# Reading a binder's interface with a bacterial cupin

How can a small helical protein grip a surface made mostly of loops? This site on a bacterial cupin mixes aromatic rings with exposed backbone and charged side chains, so a partner must cover greasy patches while leaving polar groups satisfied.

Target sequence: MSLLFHENGSVHTHSDPQTYFFEDDGVIPNNTLPLLIYQDAFRQHGEEGASWLEKYFESNNWRNSWRSGVYPFQHYHSNVHEVLGCYQGTALLHMGGDRGEKIAVKAGDILIIPAGVGHKCLEHSADFRVVGAYPNGDNPDLMRGEADERPAADERIAGVHIPHKDPLTGEESGLKTLWTI

Starting minibinder, 73 residues: YSSDQYAKNLYDVLMEILKKKNGAKYDEIKEFLNKSKETFSSLSEEEKKEVIEKFEKIFDELQKDPSLKVVIR

A model of the two together, with the target as the first chain:
Amino acid sequence: MSLLFHENGSVHTHSDPQTYFFEDDGVIPNNTLPLLIYQDAFRQHGEEGASWLEKYFESNNWRNSWRSGVYPFQHYHSNVHEVLGCYQGTALLHMGGDRGEKIAVKAGDILIIPAGVGHKCLEHSADFRVVGAYPNGDNPDLMRGEADERPAADERIAGVHIPHKDPLTGEESGLKTLWTI
Amino acid sequence: YSSDQYAKNLYDVLMEILKKKNGAKYDEIKEFLNKSKETFSSLSEEEKKEVIEKFEKIFDELQKDPSLKVVIR
């Protein structure tokens, strides 16, 4: 396990993320690719952290970024993978649909969410904020687990390419080794 | 999601939950949601944050109603 350090020590933590696998639960398709979570991945928090995340994700070709929270209702994106970087506050996220995992997230954490993987915010601190971004700057759809989304959503999910770079670790580790089909 | 897109999507979900609900309590909630939608884009970022927080609180309260939880996951 290696630590990633960049100018000014901005990235610090293990390059091996936690992995979570979620099966199709009949409502949320999920993905055979695992959710990846890097805990305490970077030092900058607050507005400086947001700016850092946007630039850093863009340097790995995760673009079309935004700053917001996470919806309180279950949703997934069928056409794109997503990275979220938490730059302030805390939240409890329900990942992978109703039978998935409830995961505590705090400033410094980064999540890489495969297309199809359900997510919603169950609770959050008043100041909870994330930066979101997408490979190649693609525009996400918004799926809510309605029956008429499938099987078209499943077909789109299967067609989403593996990104060329992990949004944190780049070309040689992270999702490049963990997202193998 | 931009603040505007976040608020719009949350509004749409809230109105879907309330679609067939009637009575003074629900009518007040619908009226608040509709008024907020009309003016949202003209609000300051701080005012937008406050409206979003209120939408989220409404969502939390509606989730506590057992008859509504079956529709929302």
């Amino acid at each position: 396990m290696s630590l990633l350090f960049h100018e000014n020590g901005s990235v610090h933590t293990h390059s091996d993320p936690q992995t979570y696998f979620f099966e199709d639960d009949g409502v949320i398709p999920n993905n055979t690719l695992p959710l990846l979570i890097y805990q305490d991945a970077f030092r900058q928090h607050g507005e400086e952290g947001a700016s850092w995340l946007e630039k850093y994700f863009e340097s790995n070709n995760w673009r079309n970024s935004w700053r917001s929270g996470v919806y309180p209702f279950q949703h997934y994106h069928s056409n794109v993978h997503e990275v979220l970087g938490c730059y302030q506050g805390t939240a409890l996220l329900h990942m992978g649909g109703d039978r998935g995992e409830k995961i505590a997230v705090k400033a410094g954490d980064i999540l890489i969410i495969p297309a199809g993987v359900g997510h919603k915010c169950l609770e959050h601190s008043a100041d909870f904020r994330v930066v979101g971004a997408y490979p190649n700057g693609d525009n996400p759809d918004l799926m809510r687990g309605e029956a008429d989304e499938r099987p078209a959503a499943d077909e789109r999910i299967a067609g989403v390419h593996i990104p060329h770079k992990d949004p944190l670790t780049g070309e040689e580790s992270g999702l490049k080794t963990l997202w193998t089909i | 999601y931009s603040s505007d897109q976040y608020a719009k999507n949350l509004y749409d979900v809230l109105m879907e939950i309330l679609k067939k609900k009637n009575g003074a309590k629900y009518d007040e909630i619908k009226e608040f949601l509709n008024k907020s939608k009309e003016t949202f884009s003209s609000l300051s970022e701080e005012e937008k944050k406050e409206v979003i927080e209120k939408f989220e609180k409404i969502f939390d309260e509606l989730q506590k109603d057992p008859s509504l939880k079956v529709v929302i996951r």

The binder begins with Y1 in its terminal loop, Y6, N9, L10, V13 and E16 in helix 1, and E56 and F59 in helix 3 facing the target. Most meet the target loop running from G69 to F73. All structures and binding outcomes here are computed, and none has been measured. Each round modifies the best design so far and is compared with it.

## Round 1

Would the binder bind better or worse after E16D, E53K and E56S?

Result: Much worse, by prediction, with no reliable pose. Binder E16 forms a salt bridge with target R144, and binder E56 hydrogen-bonds to target H124. Shorter side chains may reach neither. E53K reverses a charge that only grazes target A126. The starting design stays.

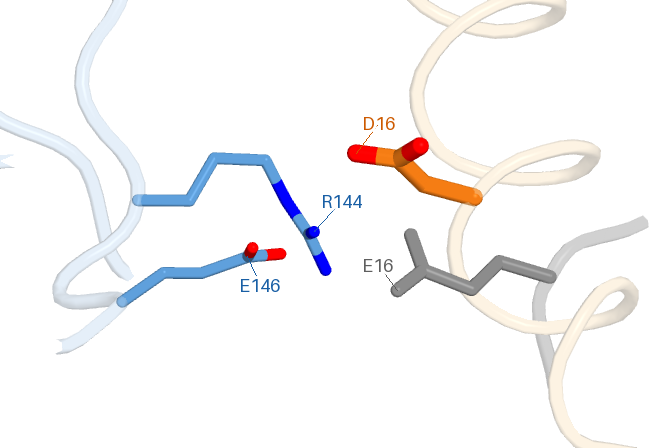
E16D beside target R144 and E146, with the old side chain gray, the new one orange and target residues blue. Each close-up shows one of several predicted models, with close polar atoms joined by dashes; only those that persist from model to model count as bonds in the text.

## Round 2

Do L10I, E16Y and E53M compromise binding?

Result: Yes, severely, according to the model, which cannot place the binder with confidence. Binder L10 rests against target P72 and F73, where isoleucine's earlier branch may fit poorly. Tyrosine at 16 also gives up the charge that pairs with target R144. The blame cannot be divided among the three replacements.

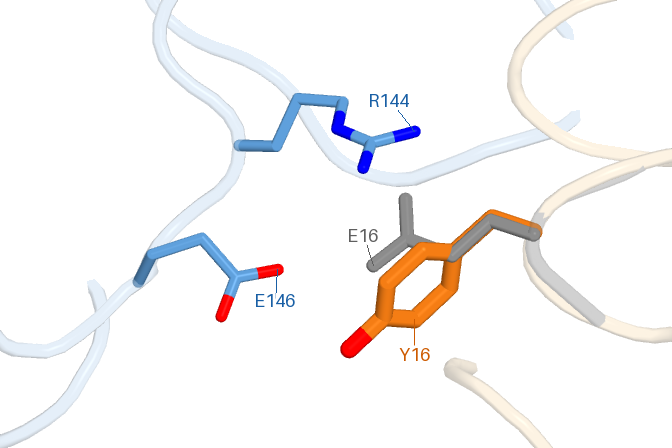
E16Y overlaid on the earlier pose, near target R144 and E146.

## Round 3

Gain, loss or no change from Y1F, L10W and E56M?

Result: A large predicted loss, leaving the pose uncertain. Binder Y1 lies against target Y71 and H77 and hydrogen-bonds to the latter. Phenylalanine lacks its hydroxyl, tryptophan may crowd target P72 and F73, and methionine is a poor partner for target H124.

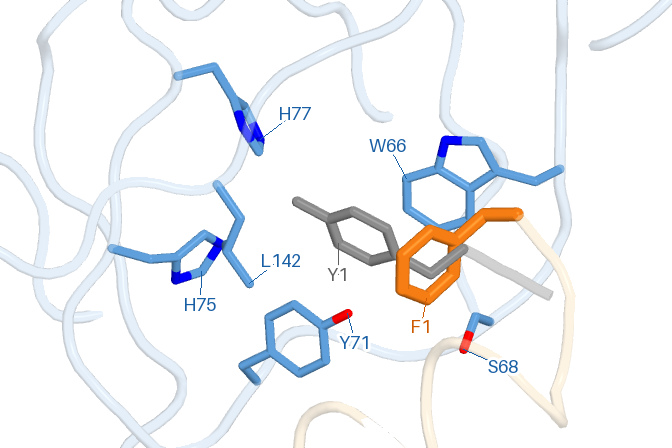
Y1F overlaid on the earlier pose, near target W66, Y71 and H77.

## Round 4

Tighter or looser binding after Y1H and N9M?

Result: Far looser is the prediction, and no dependable pose emerges. Binder N9 hydrogen-bonds to target Y71 while nestling against it and L142. Methionine could offer packing but lacks the amide for that bond, and histidine puts a smaller ring at position 1.

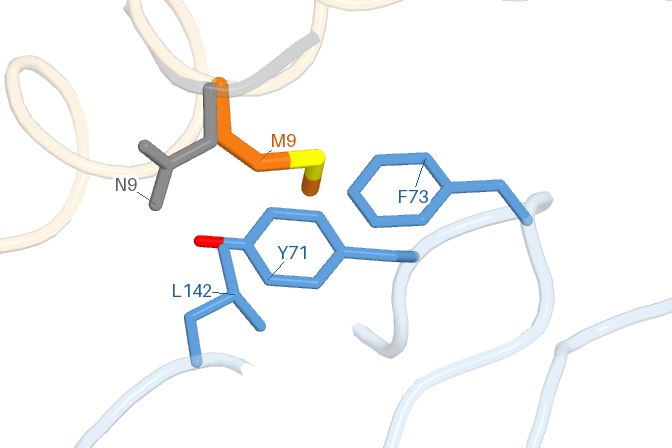
N9M overlaid on the earlier pose, near target Y71, F73 and L142.

## Round 5

Would the binder bind better or worse after Y1L and L10M?

Result: Much worse in the model, with no convincing placement. Leucine removes the ring and hydroxyl that face target H77, while methionine brings a more flexible chain to target P72 and F73. Hydrophobic character alone seems insufficient at one or both positions.

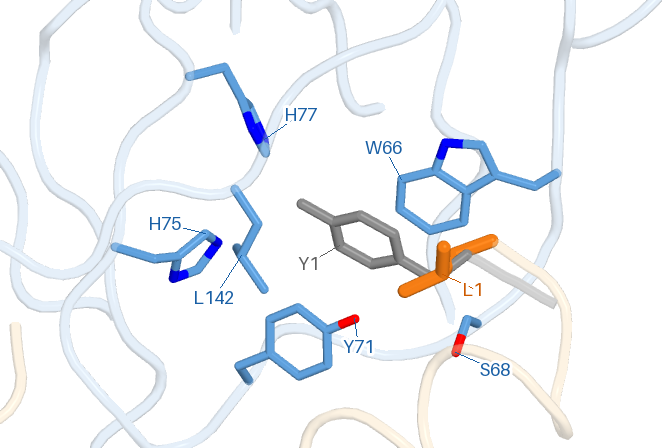
Y1L overlaid on the earlier pose, near target W66, Y71 and H77.

## Round 6

Do Q5G and V71L compromise binding?

Result: No, they are predicted to strengthen it. Binder position 5, in helix 1, only brushes target Y71 before and after, and the binder's own loop position 71 makes no lasting contact either way. Elsewhere, binder K49 gains a hydrogen bond to the backbone of target A126. Contacts at the replaced positions do not explain the gain. Both replacements carry forward.

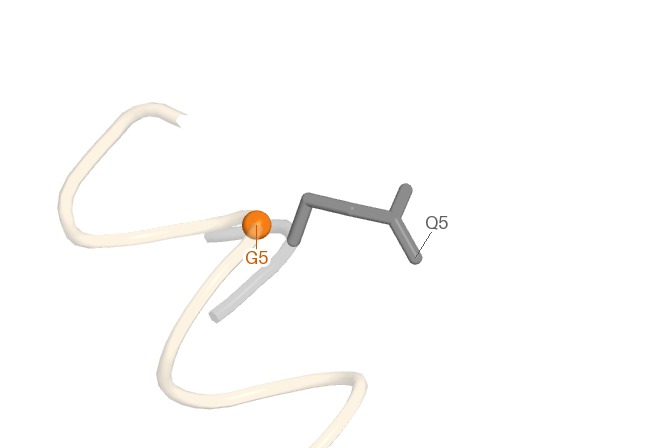
Q5G, with no target residue close enough to draw.

## Round 7

Gain, loss or no change from Y6W and K49N?

Result: A large computed loss, without a trustworthy pose. Binder Y6 lies along target G69, V70 and Y71 and hydrogen-bonds to the V70 backbone. Tryptophan is bulkier and holds its donor in a different place. In helix 3, asparagine may be too short for lysine's bond to target A126.

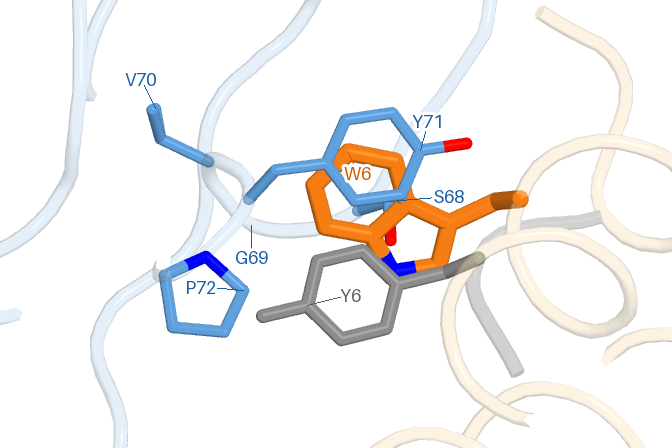
Y6W beside the target loop from S68 to P72.

## Round 8

Tighter or looser binding after K49L and E56D?

Result: Looser, the model predicts. Binder L49 trades the backbone bond to target A126 for packing against R129, while D56 still hydrogen-bonds to target H124. Binder Y6 now touches target S68, binder E45 forms a salt bridge with target R129, and binder E53 bonds to target H124. These additions leave the decline unexplained, and the round 6 design stays.

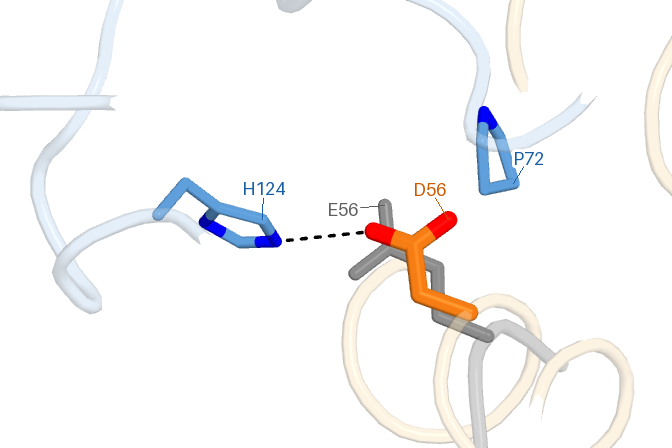
E56D near target P72 and H124.

## Round 9

Would the binder bind better or worse after Y1I and E56I?

Result: Much worse, as computed, and its position becomes doubtful. In the best design so far, binder Y1 leans on target Y71 and P140. Isoleucine offers a smaller surface there, and at 56 its side chain cannot hydrogen-bond to target H124.

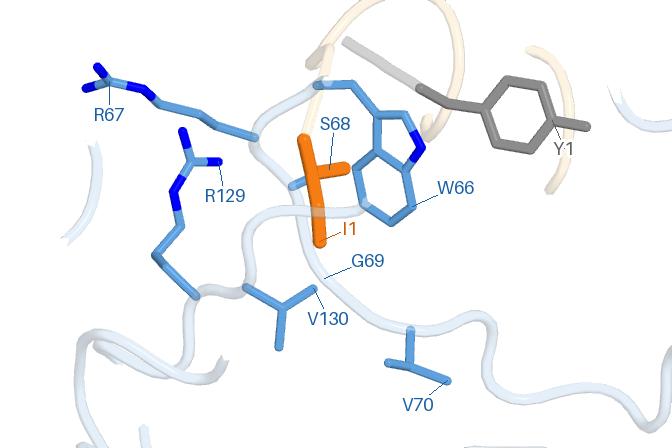
Y1I overlaid on the earlier pose, near target W66 to V70 and R129.

## Round 10

Does N9Y compromise binding?

Result: Yes, heavily, by prediction, and no credible pose remains. Here a single replacement is responsible. Binder N9 fits against target Y71 and L142, hydrogen-bonding to Y71. A tyrosine ring is probably too large for that space, with its hydroxyl too far out to take the amide's place.

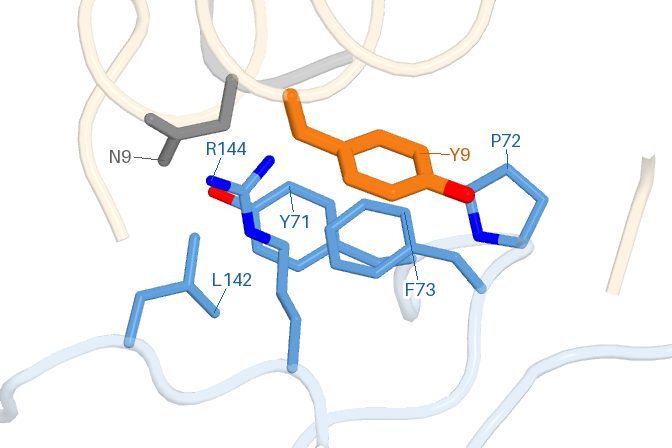
N9Y among target Y71, P72, F73, L142 and R144.

## Round 11

Gain, loss or no change from Y1F, S3D and N9I?

Result: A large modelled loss, with the pose unresolved. Binder S3, early in helix 1, only skims target R129. Aspartate could in principle attract that arginine, but the set also strips the hydroxyl from binder position 1 and the amide that bonds to target Y71 from position 9.

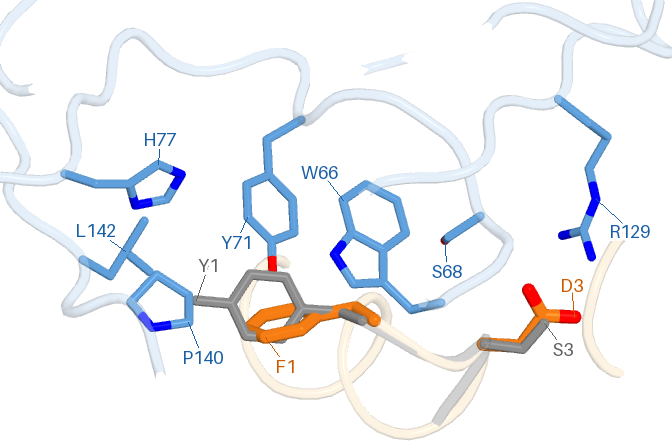
Y1F and S3D overlaid on the earlier pose, near target Y71, R129 and P140.

## Round 12

Tighter or looser binding after Y1P?

Result: Much tighter, by prediction. Where binder Y1 met target Y71 and P140, P1 packs against target W66 and Y71, and its backbone hydrogen-bonds to target S68. Proline's compact, rigid ring probably sits well against the aromatic side chains while positioning the chain end for that bond. Y1P joins the best design so far.

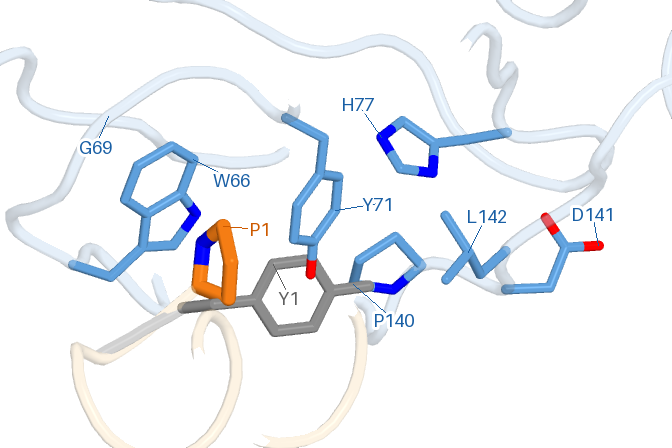
Y1P near target W66, G69, Y71 and P140.

## Round 13

Would the binder bind better or worse after N9D, L10R and F59L?

Result: Far worse, the calculation suggests, with no settled pose. Binder L10 and F59 together cover target P72 and F73. Arginine brings charge to that nonpolar patch, leucine shrinks the cover from helix 3, and aspartate adds another charge beside target Y71.

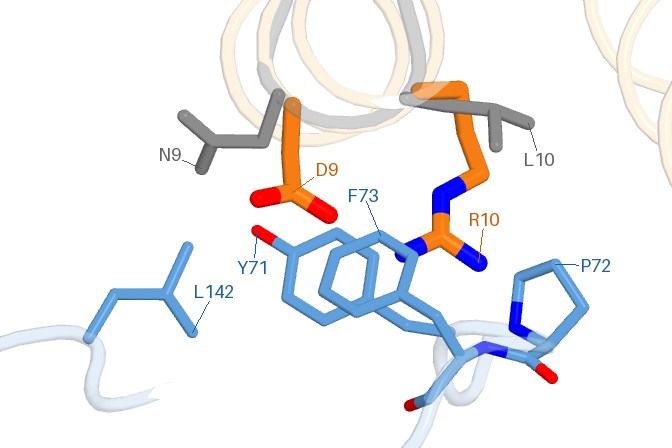
N9D and L10R overlaid on the earlier pose, near target Y71, P72, F73 and L142.

## Round 14

Does N9D on its own compromise binding?

Result: Yes, weaker binding is predicted, in a different pose. Binder D9 leaves target Y71 and L142, instead touching target P72 and H124 and hydrogen-bonding to H124. Aspartate matches asparagine's size but is charged and lacks its side-chain donor, so the original spot appears to need more than the same shape.

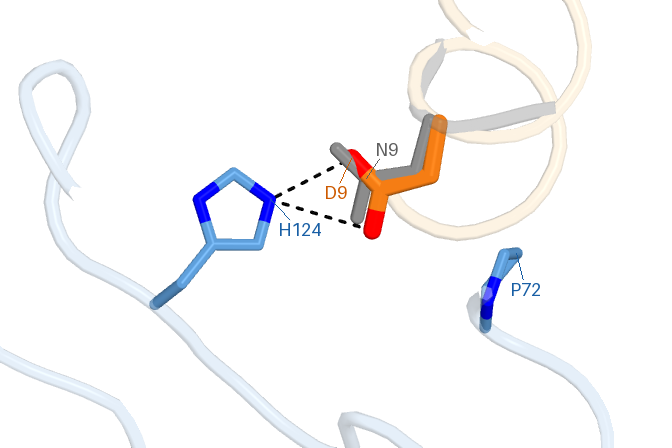
N9D near target P72 and H124, with the old binder laid onto the new pose.

## Round 15

Gain, loss or no change from P1V, V13T and E16R?

Result: A predicted loss. Binder V1 keeps target Y71 but loses W66 and the S68 bond. Binder T13 still contacts target F73 and hydrogen-bonds to R144, against which valine packs. Binder R16 swaps the salt bridge with target R144 for one with E146, and now presses on the like-charged R144. Any of these may contribute, and the round 12 design stays.

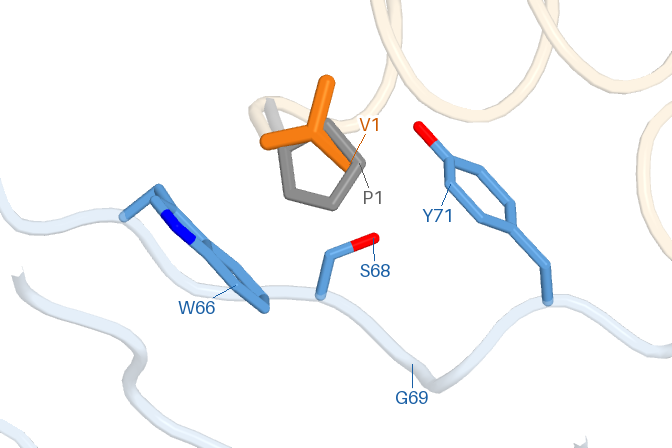
P1V near target W66, S68, G69 and Y71.

## Round 16

Tighter or looser binding after E16Y and E53N?

Result: Far looser in the prediction, which yields no secure pose. Binder E53 hardly reaches target A126, so the lost salt bridge between binder E16 and target R144 is the likelier cause, though the pair cannot be separated.

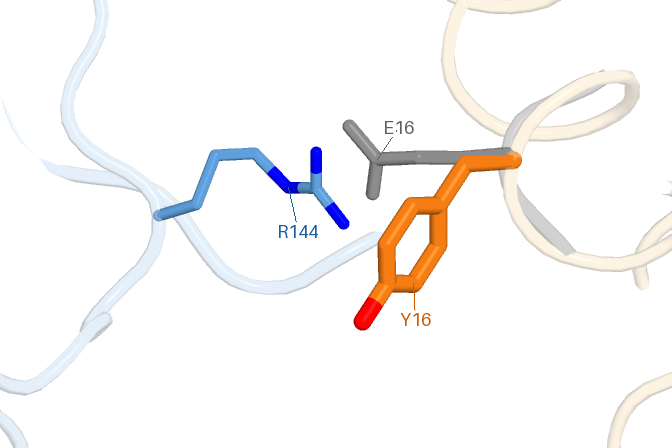
E16Y overlaid on the earlier pose, beside target R144.

## Round 17

Would the binder bind better or worse after L10R, E16Y and F59I?

Result: Much worse is expected, and the model finds no reliable arrangement. Arginine and isoleucine probably cover target P72 and F73 less well than leucine and phenylalanine, and tyrosine again removes the charge partner of target R144.

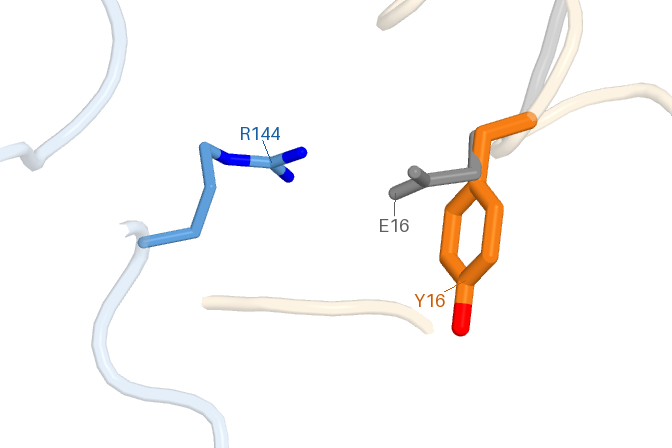
E16Y laid onto the earlier pose, next to target R144.

## Round 18

Do S3L, G5D and K49Q compromise binding?

Result: No, predicted binding improves. Binder L3 packs against target S68, which serine only grazes. Binder D5 still just brushes target Y71, and Q49 gives up the bond to target A126, lightly touching R129. The added packing may help, as may replacing a flexible glycine in helix 1, but neither is tested alone. All three carry forward.

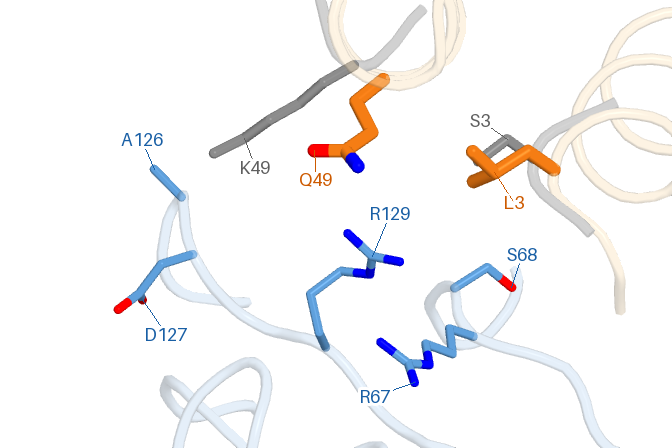
S3L and K49Q near target S68, A126 and R129.

## What this target wants from a binder

The round 18 design is the best overall, predicted to bind far better than the start and with a confidently modelled interface. It carries Y1P, S3L, Q5D (by way of glycine), K49Q and V71L.

Final sequence: PSLDDYAKNLYDVLMEILKKKNGAKYDEIKEFLNKSKETFSSLSEEEKQEVIEKFEKIFDELQKDPSLKVLIR

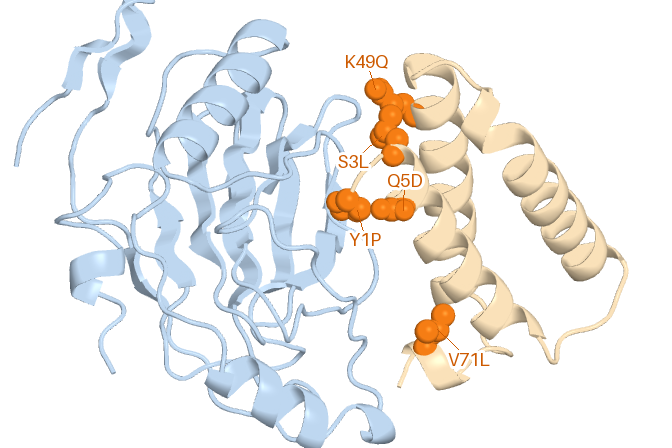
The final complex, with the target pale blue, the binder pale orange and side chains that differ from the start as orange spheres.

The clearest evidence comes from single replacements. The predictions favor proline at binder position 1, against target W66 and Y71 with a backbone bond to S68. At position 9 they favor asparagine's small, neutral amide beside target Y71, over either a bulky ring or a negative charge.

Other preferences rest on contacts and combined replacements, so they are less certain. The predictions favor keeping binder Y6 along target G69 to Y71, and nonpolar L10, V13 and F59 over the target's P72 and F73 patch. They also favor glutamate at binder 16 for target R144 and at 56 for target H124. Leucine at 3 adds contact with target S68, while positions 5 and 49 tolerate some change.

The modelled outcomes argue against adding charge or bulk at binder positions 9 and 10, shrinking F59, or giving up the salt bridge to target R144.